Interviewer: The target is UPF0178 protein MicloDRAFT_00016220.

Target sequence: MSETFQPIVVYVDADACPVKPEIYRVAERHGVKVFVVSNAFLQVPQSLLIKRIVVSSGFDAADDWIAERARRGAIVITADIPLASRCVKAGADVIGPTGKPFTEASVGMALATRDLMEGLRAMGEVTGGPRPFSQKDRSAFLSALDVAINRLKRAGFGSGAP

Starting minibinder: SKLSKKEKKQQKLLDELAKIVKEEMKEISDAEKFKKFTDDVAKAIKKAKFSGKELNKFKKVFFKVYNENKGGDYSTDDDNQ

Backbone model:
């Protein structure tokens, strides 16, 4: 009928995701289904809401699985900038593990910045990268995911709970 | 001074590029314009033939401005920003 009856779903790019427990806690509180996507077997909680998706170990298999399903009402958790770009363009809400939401502008700038950093490394020995993950990041992420789910609920998207 | 002619030239080029980044990045809100800006920056760095020391100094300036104005999370070697 309309997208007001579509469920809210969370897709987790689980490679090196440090906030899986936070995702599970928020999703259980909201009754939202979570797909934990990885090329490795990962332990997930016993829950009707939480599903493990193991993809082939081929290049970009997990990214492709997630991007093909991204749409308005989906929330994608990823630190992978190319995946974030694809998902934002498909209409999904995309949140990094530090709680930072991606927009079309910010993801485009993130891609350009990554390309610059790769270019600098090619020119010489350049140190640095993303700053280490912290407990402050966990709190920011919890808030960002909760806000995103509530916003989608106010927009008429449904939870995965009956 | 203890700096060679080459080192003084490199420092001046670094200071000029850092000023451009500080003044122009915050005014760019379009991803395509931002990509062109970063491409131009990369070209300038290549032409200046910065060493690893100058590259890391530039990286610190660039990512400090990026983090503050565009919501980035890159380390700048003094993570307090």
């Amino acid at each position: 009928m309309s997208e007001t009856f579509q469920p809210i779903v969370v897709y987790v790019d689980a490679d090196a995701c440090p906030v899986k427990p936070e995702i599970y806690r928020v999703a259980e509180r909201h009754g939202v289904k979570v797909f934990v996507v990885s090329n490795a077997f990962l332990q997930v909680p016993q829950s009707l809401l939480i599903k493990r998706i193991v993809v082939s170990s081929g290049f970009d298999a997990a990214d492709d699985w997630i991007a093909e399903r991204a749409r308005r009402g989906a929330i994608v958790i990823t630190a992978d900038i190319p995946l974030a770009s694809r998902c934002v363009k498909a209409g999904a809400d995309v949140i990094g593990p530090t709680g930072k939401p991606f927009t079309e502008a910010s993801v485009g700038m993130a891609l350009a910045t990554r390309d610059l950093m790769e270019g600098l490394r090619a020119m010489g020995e350049v140190t640095g990268g993303p700053r280490p993950f912290s407990q402050k990041d966990r709190s920011a992420f919890l808030s960002a995911l909760d806000v995103a789910i509530n916003r989608l609920k106010r927009a008429g998207f449904g939870s995965g709970a009956p | 001074s203890k700096l060679s002619k080459k080192e003084k030239k490199q420092q001046k080029l670094l200071d000029e590029l850092a000023k451009i980044v500080k003044e122009e990045m915050k005014e760019i809100s379009d991803a395509e314009k931002f990509k062109k800006f970063t491409d131009d920056v990369a070209k300038a760095i290549k032409k200046a033939k910065f060493s690893g020391k100058e590259l890391n100094k530039f990286k610190k300036v660039f990512f400090k401005v990026y983090n503050e104005n565009k919501g980035g999370d890159y380390s700048t070697d003094d993570d307090n920003q």

Designer: All structures and outcomes here are computed by a structural model, so they are plausible but have not been measured.

Interviewer: The first step changes the binder's K to R at position 59, N to W at 67 and Y to E at 74. What happens?

Designer: It is predicted to be very harmful. In helix 3, R59 keeps the lysine's contacts with target M117, V126 and T127, while W67 only grazes target K100. E74, in the tail loop, gives up the tyrosine's faint contacts, and binder N56 loses some of its hold. No single cause stands out.

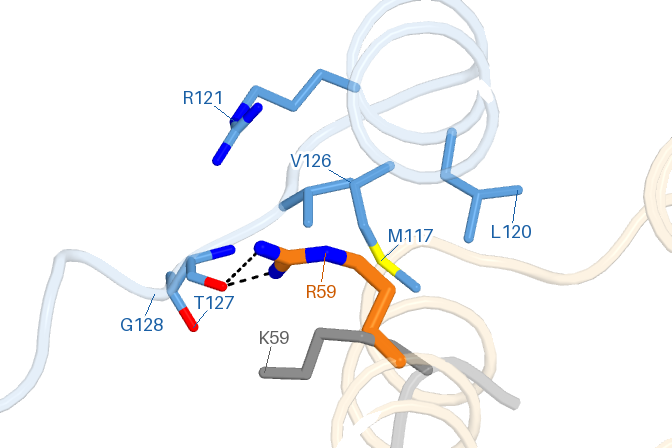
K to R at position 59 near target M117, V126 and T127, with the old side chain gray, the new one orange and target residues blue. Each close-up shows one of several predicted models, with close polar atoms joined by dashes; the text follows the consensus of the predictions, so the two can differ.

Interviewer: What about N to D at position 67, K to F at 70 and D to F at 73?

Designer: These are expected to help, and this design becomes the parent. The binder shifts, and D67 forms a salt bridge with target R131. F70 lies against target M109, as the lysine did. In the loop, F73 packs against target A110, T113 and P130, where the aspartate had only glancing contacts elsewhere. Both charge pairing and nonpolar burial plausibly contribute.

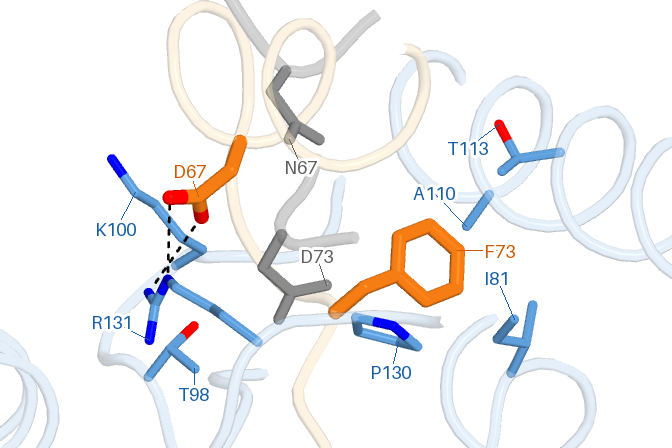
D to F at position 73 and N to D at 67, with target A110, T113, P130 and R131.

Interviewer: And F to Y at position 70 with F to D at 73?

Designer: The pair is predicted to weaken binding. Y70 still meets target M109, but D73 finds no stable partner, and the binder moves. A small charged group probably cannot replace the ring on that largely nonpolar patch, though this step doesn't separate the two substitutions.

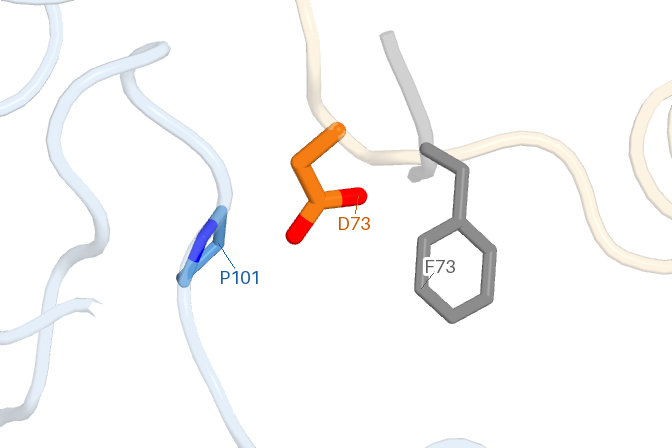
F to D at position 73 near target P101, with the old binder overlaid on the new pose.

Interviewer: How does Y to V at position 66 fare?

Designer: It is expected to hurt badly. The tyrosine, in helix 3, hydrogen-bonds to the backbone of target A110 and rests on target T113. Valine keeps only the T113 contact, and the pose shifts. The tyrosine's reach and hydroxyl may help seat this helix.

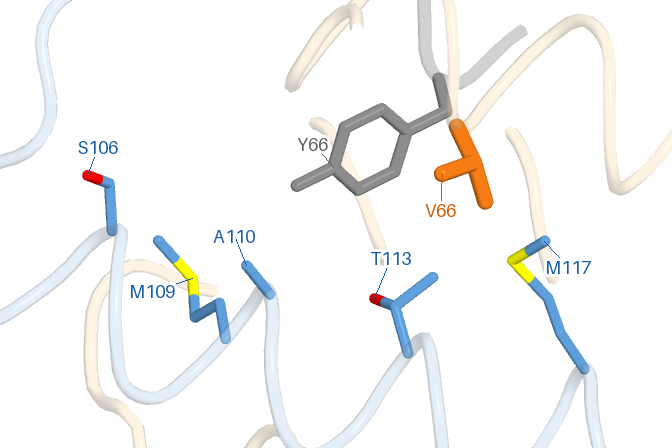
Y to V at position 66, with target M109, A110 and T113.

Interviewer: Suppose we change K to Y at position 35, A to F at 42 and L to M at 55?

Designer: Predicted binding is much weaker. Yet in helix 2, Y35 adds target L111 to its A112 contact, and F42 reaches target L116, G119, L120 and M123. In helix 3, M55 extends from target M123 to L120 and V126. Binder S75 loses a hydrogen bond, but the contacts hardly explain so large a drop.

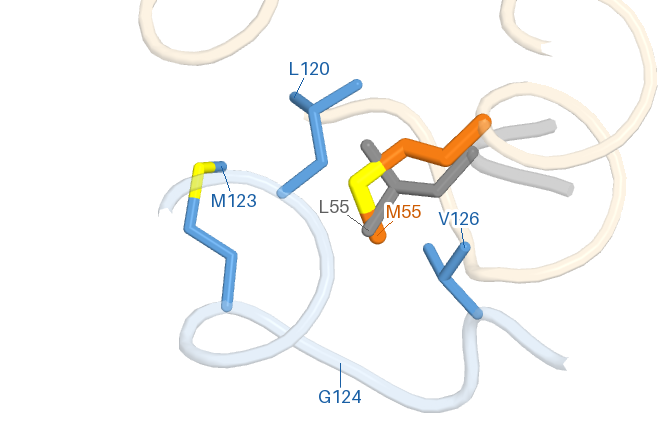
L to M at position 55, with target L120, M123 and V126.

Interviewer: What of V to W at position 41 and Y to V at 74?

Designer: Together they are predicted to do serious harm. V41, in helix 2, touches target L116, whereas tryptophan makes no lasting contact. The parent's Y74 now spans target P18, A79, P97, T98 and F133, and valine retains only T98. One replacement may be too bulky and the other too small.

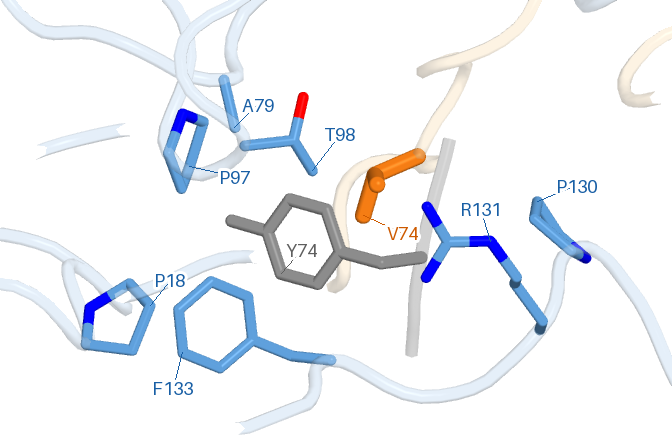
Y to V at position 74, with target P18, A79, P97, T98 and F133.

Interviewer: And V to Y at position 41 with F to Y at 70?

Designer: Expect that to hurt a great deal. Y70 stays on target M109, but Y41 leaves target L116, and binder F63 comes away from target G129 and P130. Both aromatics tried at 41 lose the valine's contact, which suggests that a compact side chain fits better there.

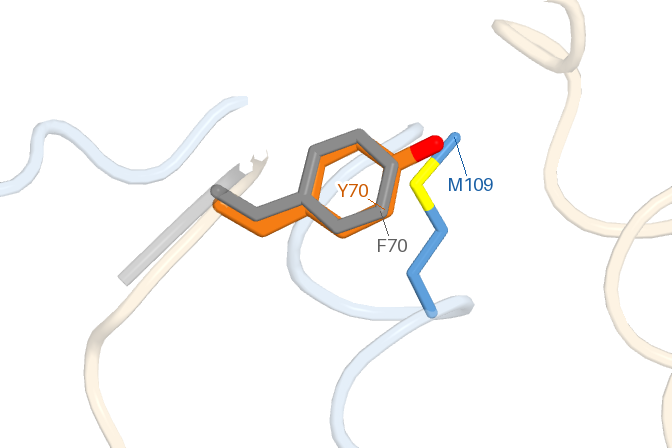
F to Y at position 70, beside target M109.

Interviewer: What comes of K to Q at position 59 and S to L at 75?

Designer: They are predicted to be harmless but no improvement, so the parent stays. Q59 keeps contact with target M117 and G128 and removes a positive charge near target R121. L75 rests on target P130 but loses the serine's hydrogen bonds to the backbone of target P130, R131 and F133. Gains and losses may cancel.

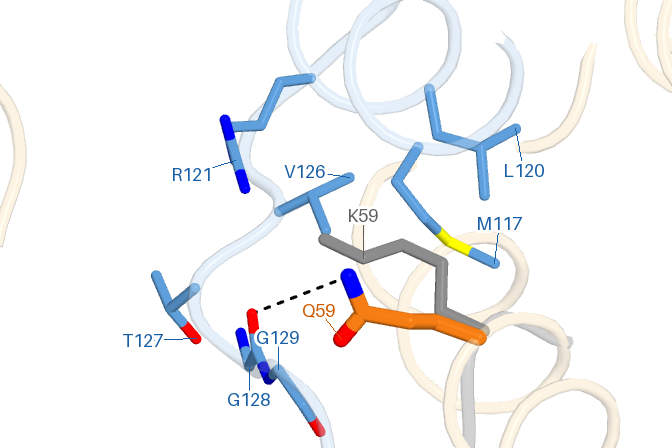
K to Q at position 59, with target M117, R121, G128 and G129.

Interviewer: What does F to D at position 73 do alone?

Designer: It is expected to hurt. The packing against target A110, T113 and P130 disappears, leaving the aspartate brushing target K100 and F102 in a shifted pose. This isolates the ring's value, and could account for the earlier loss when position 70 changed too.

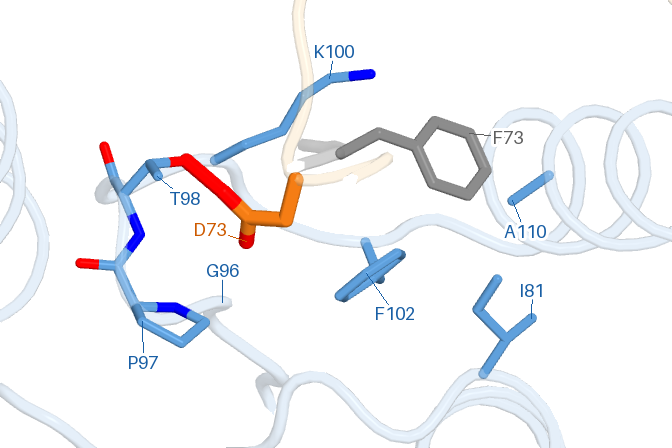
F to D at position 73, with target I81, K100, F102 and A110.

Interviewer: And its neighbor, Y to N at position 74?

Designer: The prediction is weaker binding. Asparagine keeps none of the tyrosine's contacts with target P18, A79, P97, T98 and F133. This mostly nonpolar site seems to need a broad ring more than a short polar group.

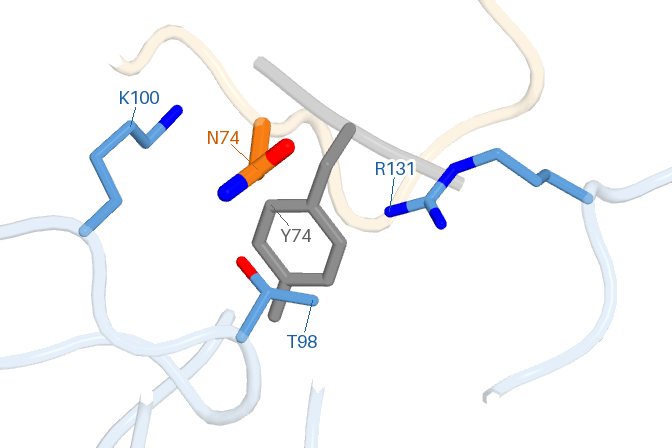
Y to N at position 74 near target T98, K100 and R131, with the old binder overlaid on the new pose.

Interviewer: Take I to V at position 45, F to N at 62 and Y to D at 66.

Designer: That is predicted to be severely harmful, and the model cannot place the binder reliably. In the parent, helix 2's I45 touches target L120, helix 3's F62 covers target T113, L116 and M117, and Y66 bonds to target A110. Shrinking all three and making two more polar probably strips away too much nonpolar surface.

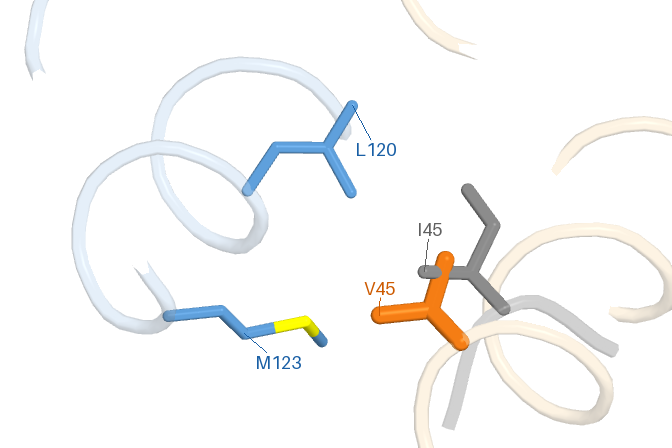
I to V at position 45 near target L120 and M123, with the variant overlaid on the earlier design's pose.

Interviewer: How about T to L at position 76?

Designer: This substitution is predicted to strengthen binding, and it is carried forward. The threonine, in the tail loop, has no steady partner, while leucine packs against target A16, P18 and F133. It probably enlarges the nonpolar cluster that binder Y74 already forms with the last two.

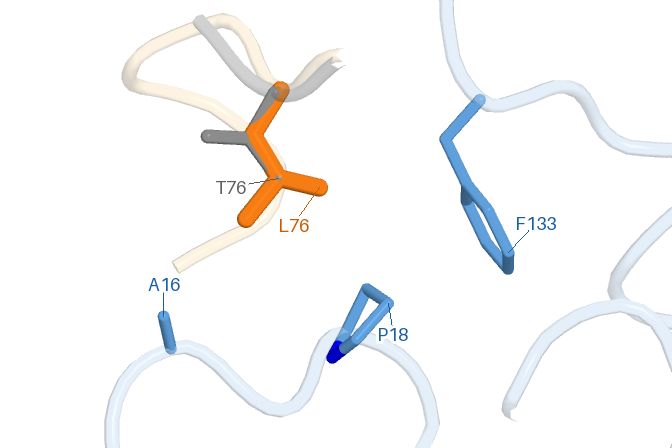
T to L at position 76, with target A16, P18 and F133.

Interviewer: What about K to A at position 59 with F to Y at 62?

Designer: The pair is predicted to be helpful and gives us a new parent. Y62 keeps the ring's packing on target T113, L116 and M117 and adds a hydrogen bond to T113. A59 gives up target M117 and L120 but stays against G128. Either the new bond or the removal of a positive charge near target R121 could be responsible.

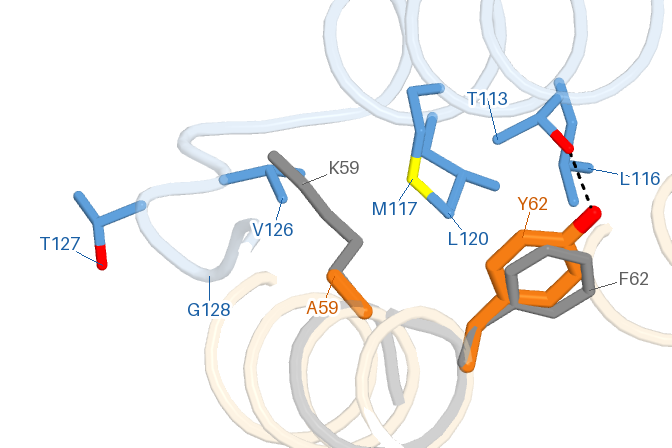
K to A at position 59 and F to Y at 62, with target T113, L116, M117 and G128.

Interviewer: And L to I at position 55 with Y to N at 66?

Designer: They are expected to hurt substantially. I55 keeps target L120 and M123 but loses V126. N66 gains a hydrogen bond to target T113, while Y66 only skims the target in this parent, so contacts explain the drop poorly. Still, every design with a smaller residue at 66 fares much worse, hinting that its bulk matters.

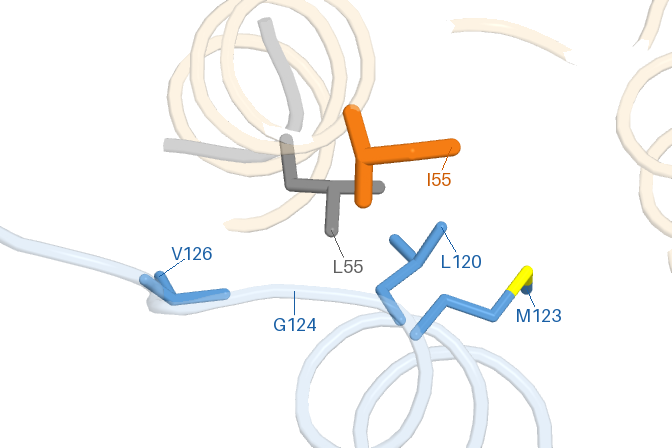
L to I at position 55, with target L120, M123 and V126.

Interviewer: What follows from I to V at position 45, Y to F at 62 and F to E at 63?

Designer: A large predicted weakening of binding. V45 no longer reaches target M123, and F62 loses target M117 and the hydrogen bond to T113. In helix 3, E63 trades packing on target T113, M117, G129 and P130 for a salt bridge with target R121. That charge pair apparently cannot make up for the combined losses.

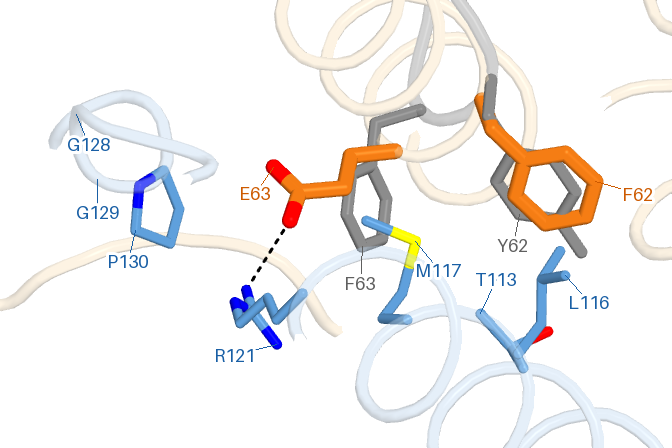
F to E at position 63 and Y to F at 62, with target T113, M117, R121 and P130.

Interviewer: How does K to G at position 46 fare?

Designer: It is expected to make little difference, and the parent stays. The lysine, in helix 2, leans on target M123, which glycine only grazes. That contact seems dispensable.

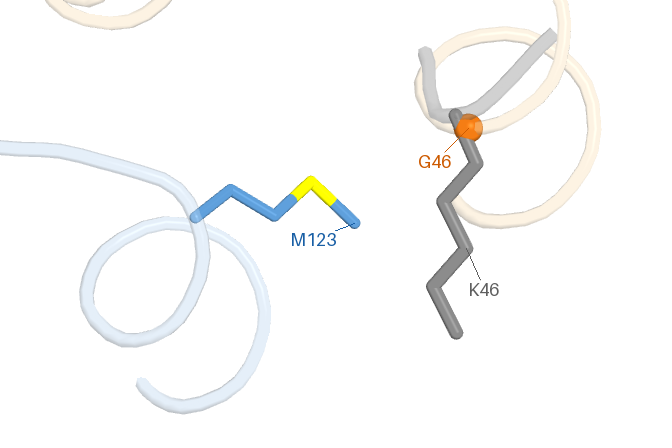
K to G at position 46, beside target M123.

Interviewer: And F to E at position 70, Y to W at 74 and Q to R at 81?

Designer: These are predicted to be harmful. E70 leaves target M109 for a salt bridge with target K100. W74 keeps the tyrosine's partners, but binder L76 loses target F133, perhaps displaced by the larger ring. Position 81, the binder's C terminus, has no stable contact either way. Either lost packing interaction might be the cause.

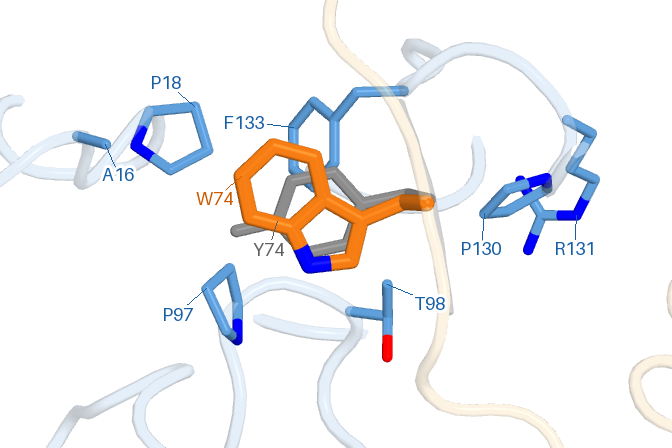
Y to W at position 74, with target P18, P97, T98 and F133.

Interviewer: What about I to W at position 45, F to Y at 73 and S to L at 75?

Designer: The set is expected to hurt considerably. W45 still meets target L120 and M123. Y73 keeps target T113 and P130 but exchanges I81 and A110 for R114. L75 loses the hydrogen bond to target P130, and binder Y74 slips off target P18 and A79. The loop may sit less snugly, though no substitution can be singled out.

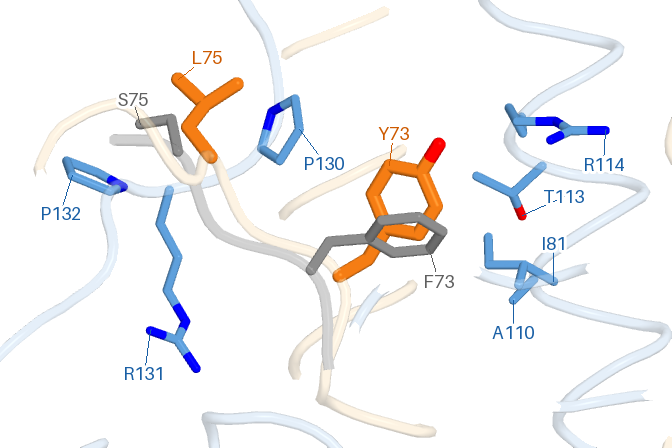
F to Y at position 73 and S to L at 75, with target I81, A110, R114 and P130.

Interviewer: Which design is best overall?

Designer: The parent carrying A59, Y62, D67, F70, F73 and L76. It is predicted to bind far better than the start, with a confidently modelled interface.

Its sequence: SKLSKKEKKQQKLLDELAKIVKEEMKEISDAEKFKKFTDDVAKAIKKAKFSGKELNKFAKVYFKVYDENFGGFYSLDDDNQ

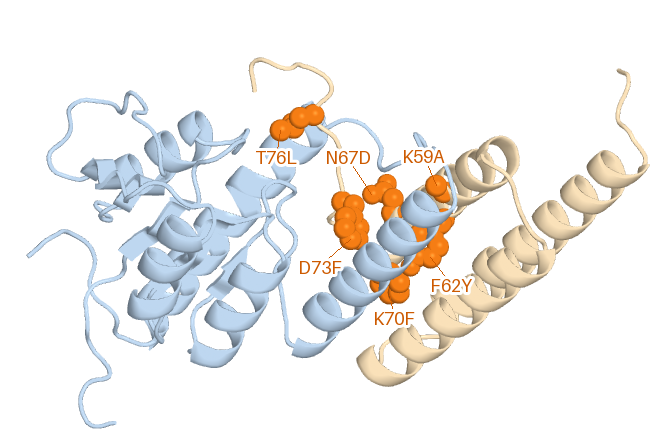
The final complex, with the target pale blue, the binder pale orange and side chains that differ from the start as orange spheres.

Interviewer: So what does this target want from a binder?

Designer: The predictions favor nonpolar coverage of the target helix from M109 to M123. Binder F34, V41, I45, L55, Y62, F63 and F70 supply it, with a compact residue preferred at 41. Tyrosine at 66 is worth keeping despite its sparse final contacts.

Single substitutions also support three anchors in the binder's loop: phenylalanine at 73 against target A110, T113 and P130, tyrosine at 74 against target P18, P97 and F133, and leucine at 76 beside it.

Polar pairings accompany the gains, though neither is isolated: binder Y62 with target T113, and binder D67 with target R131. Neither 46 nor 59 seems to need its lysine. The predictions argue against small or polar replacements at 66, 73 and 74, aromatics at 41, and trading ring packing for a salt bridge at 63 or 70.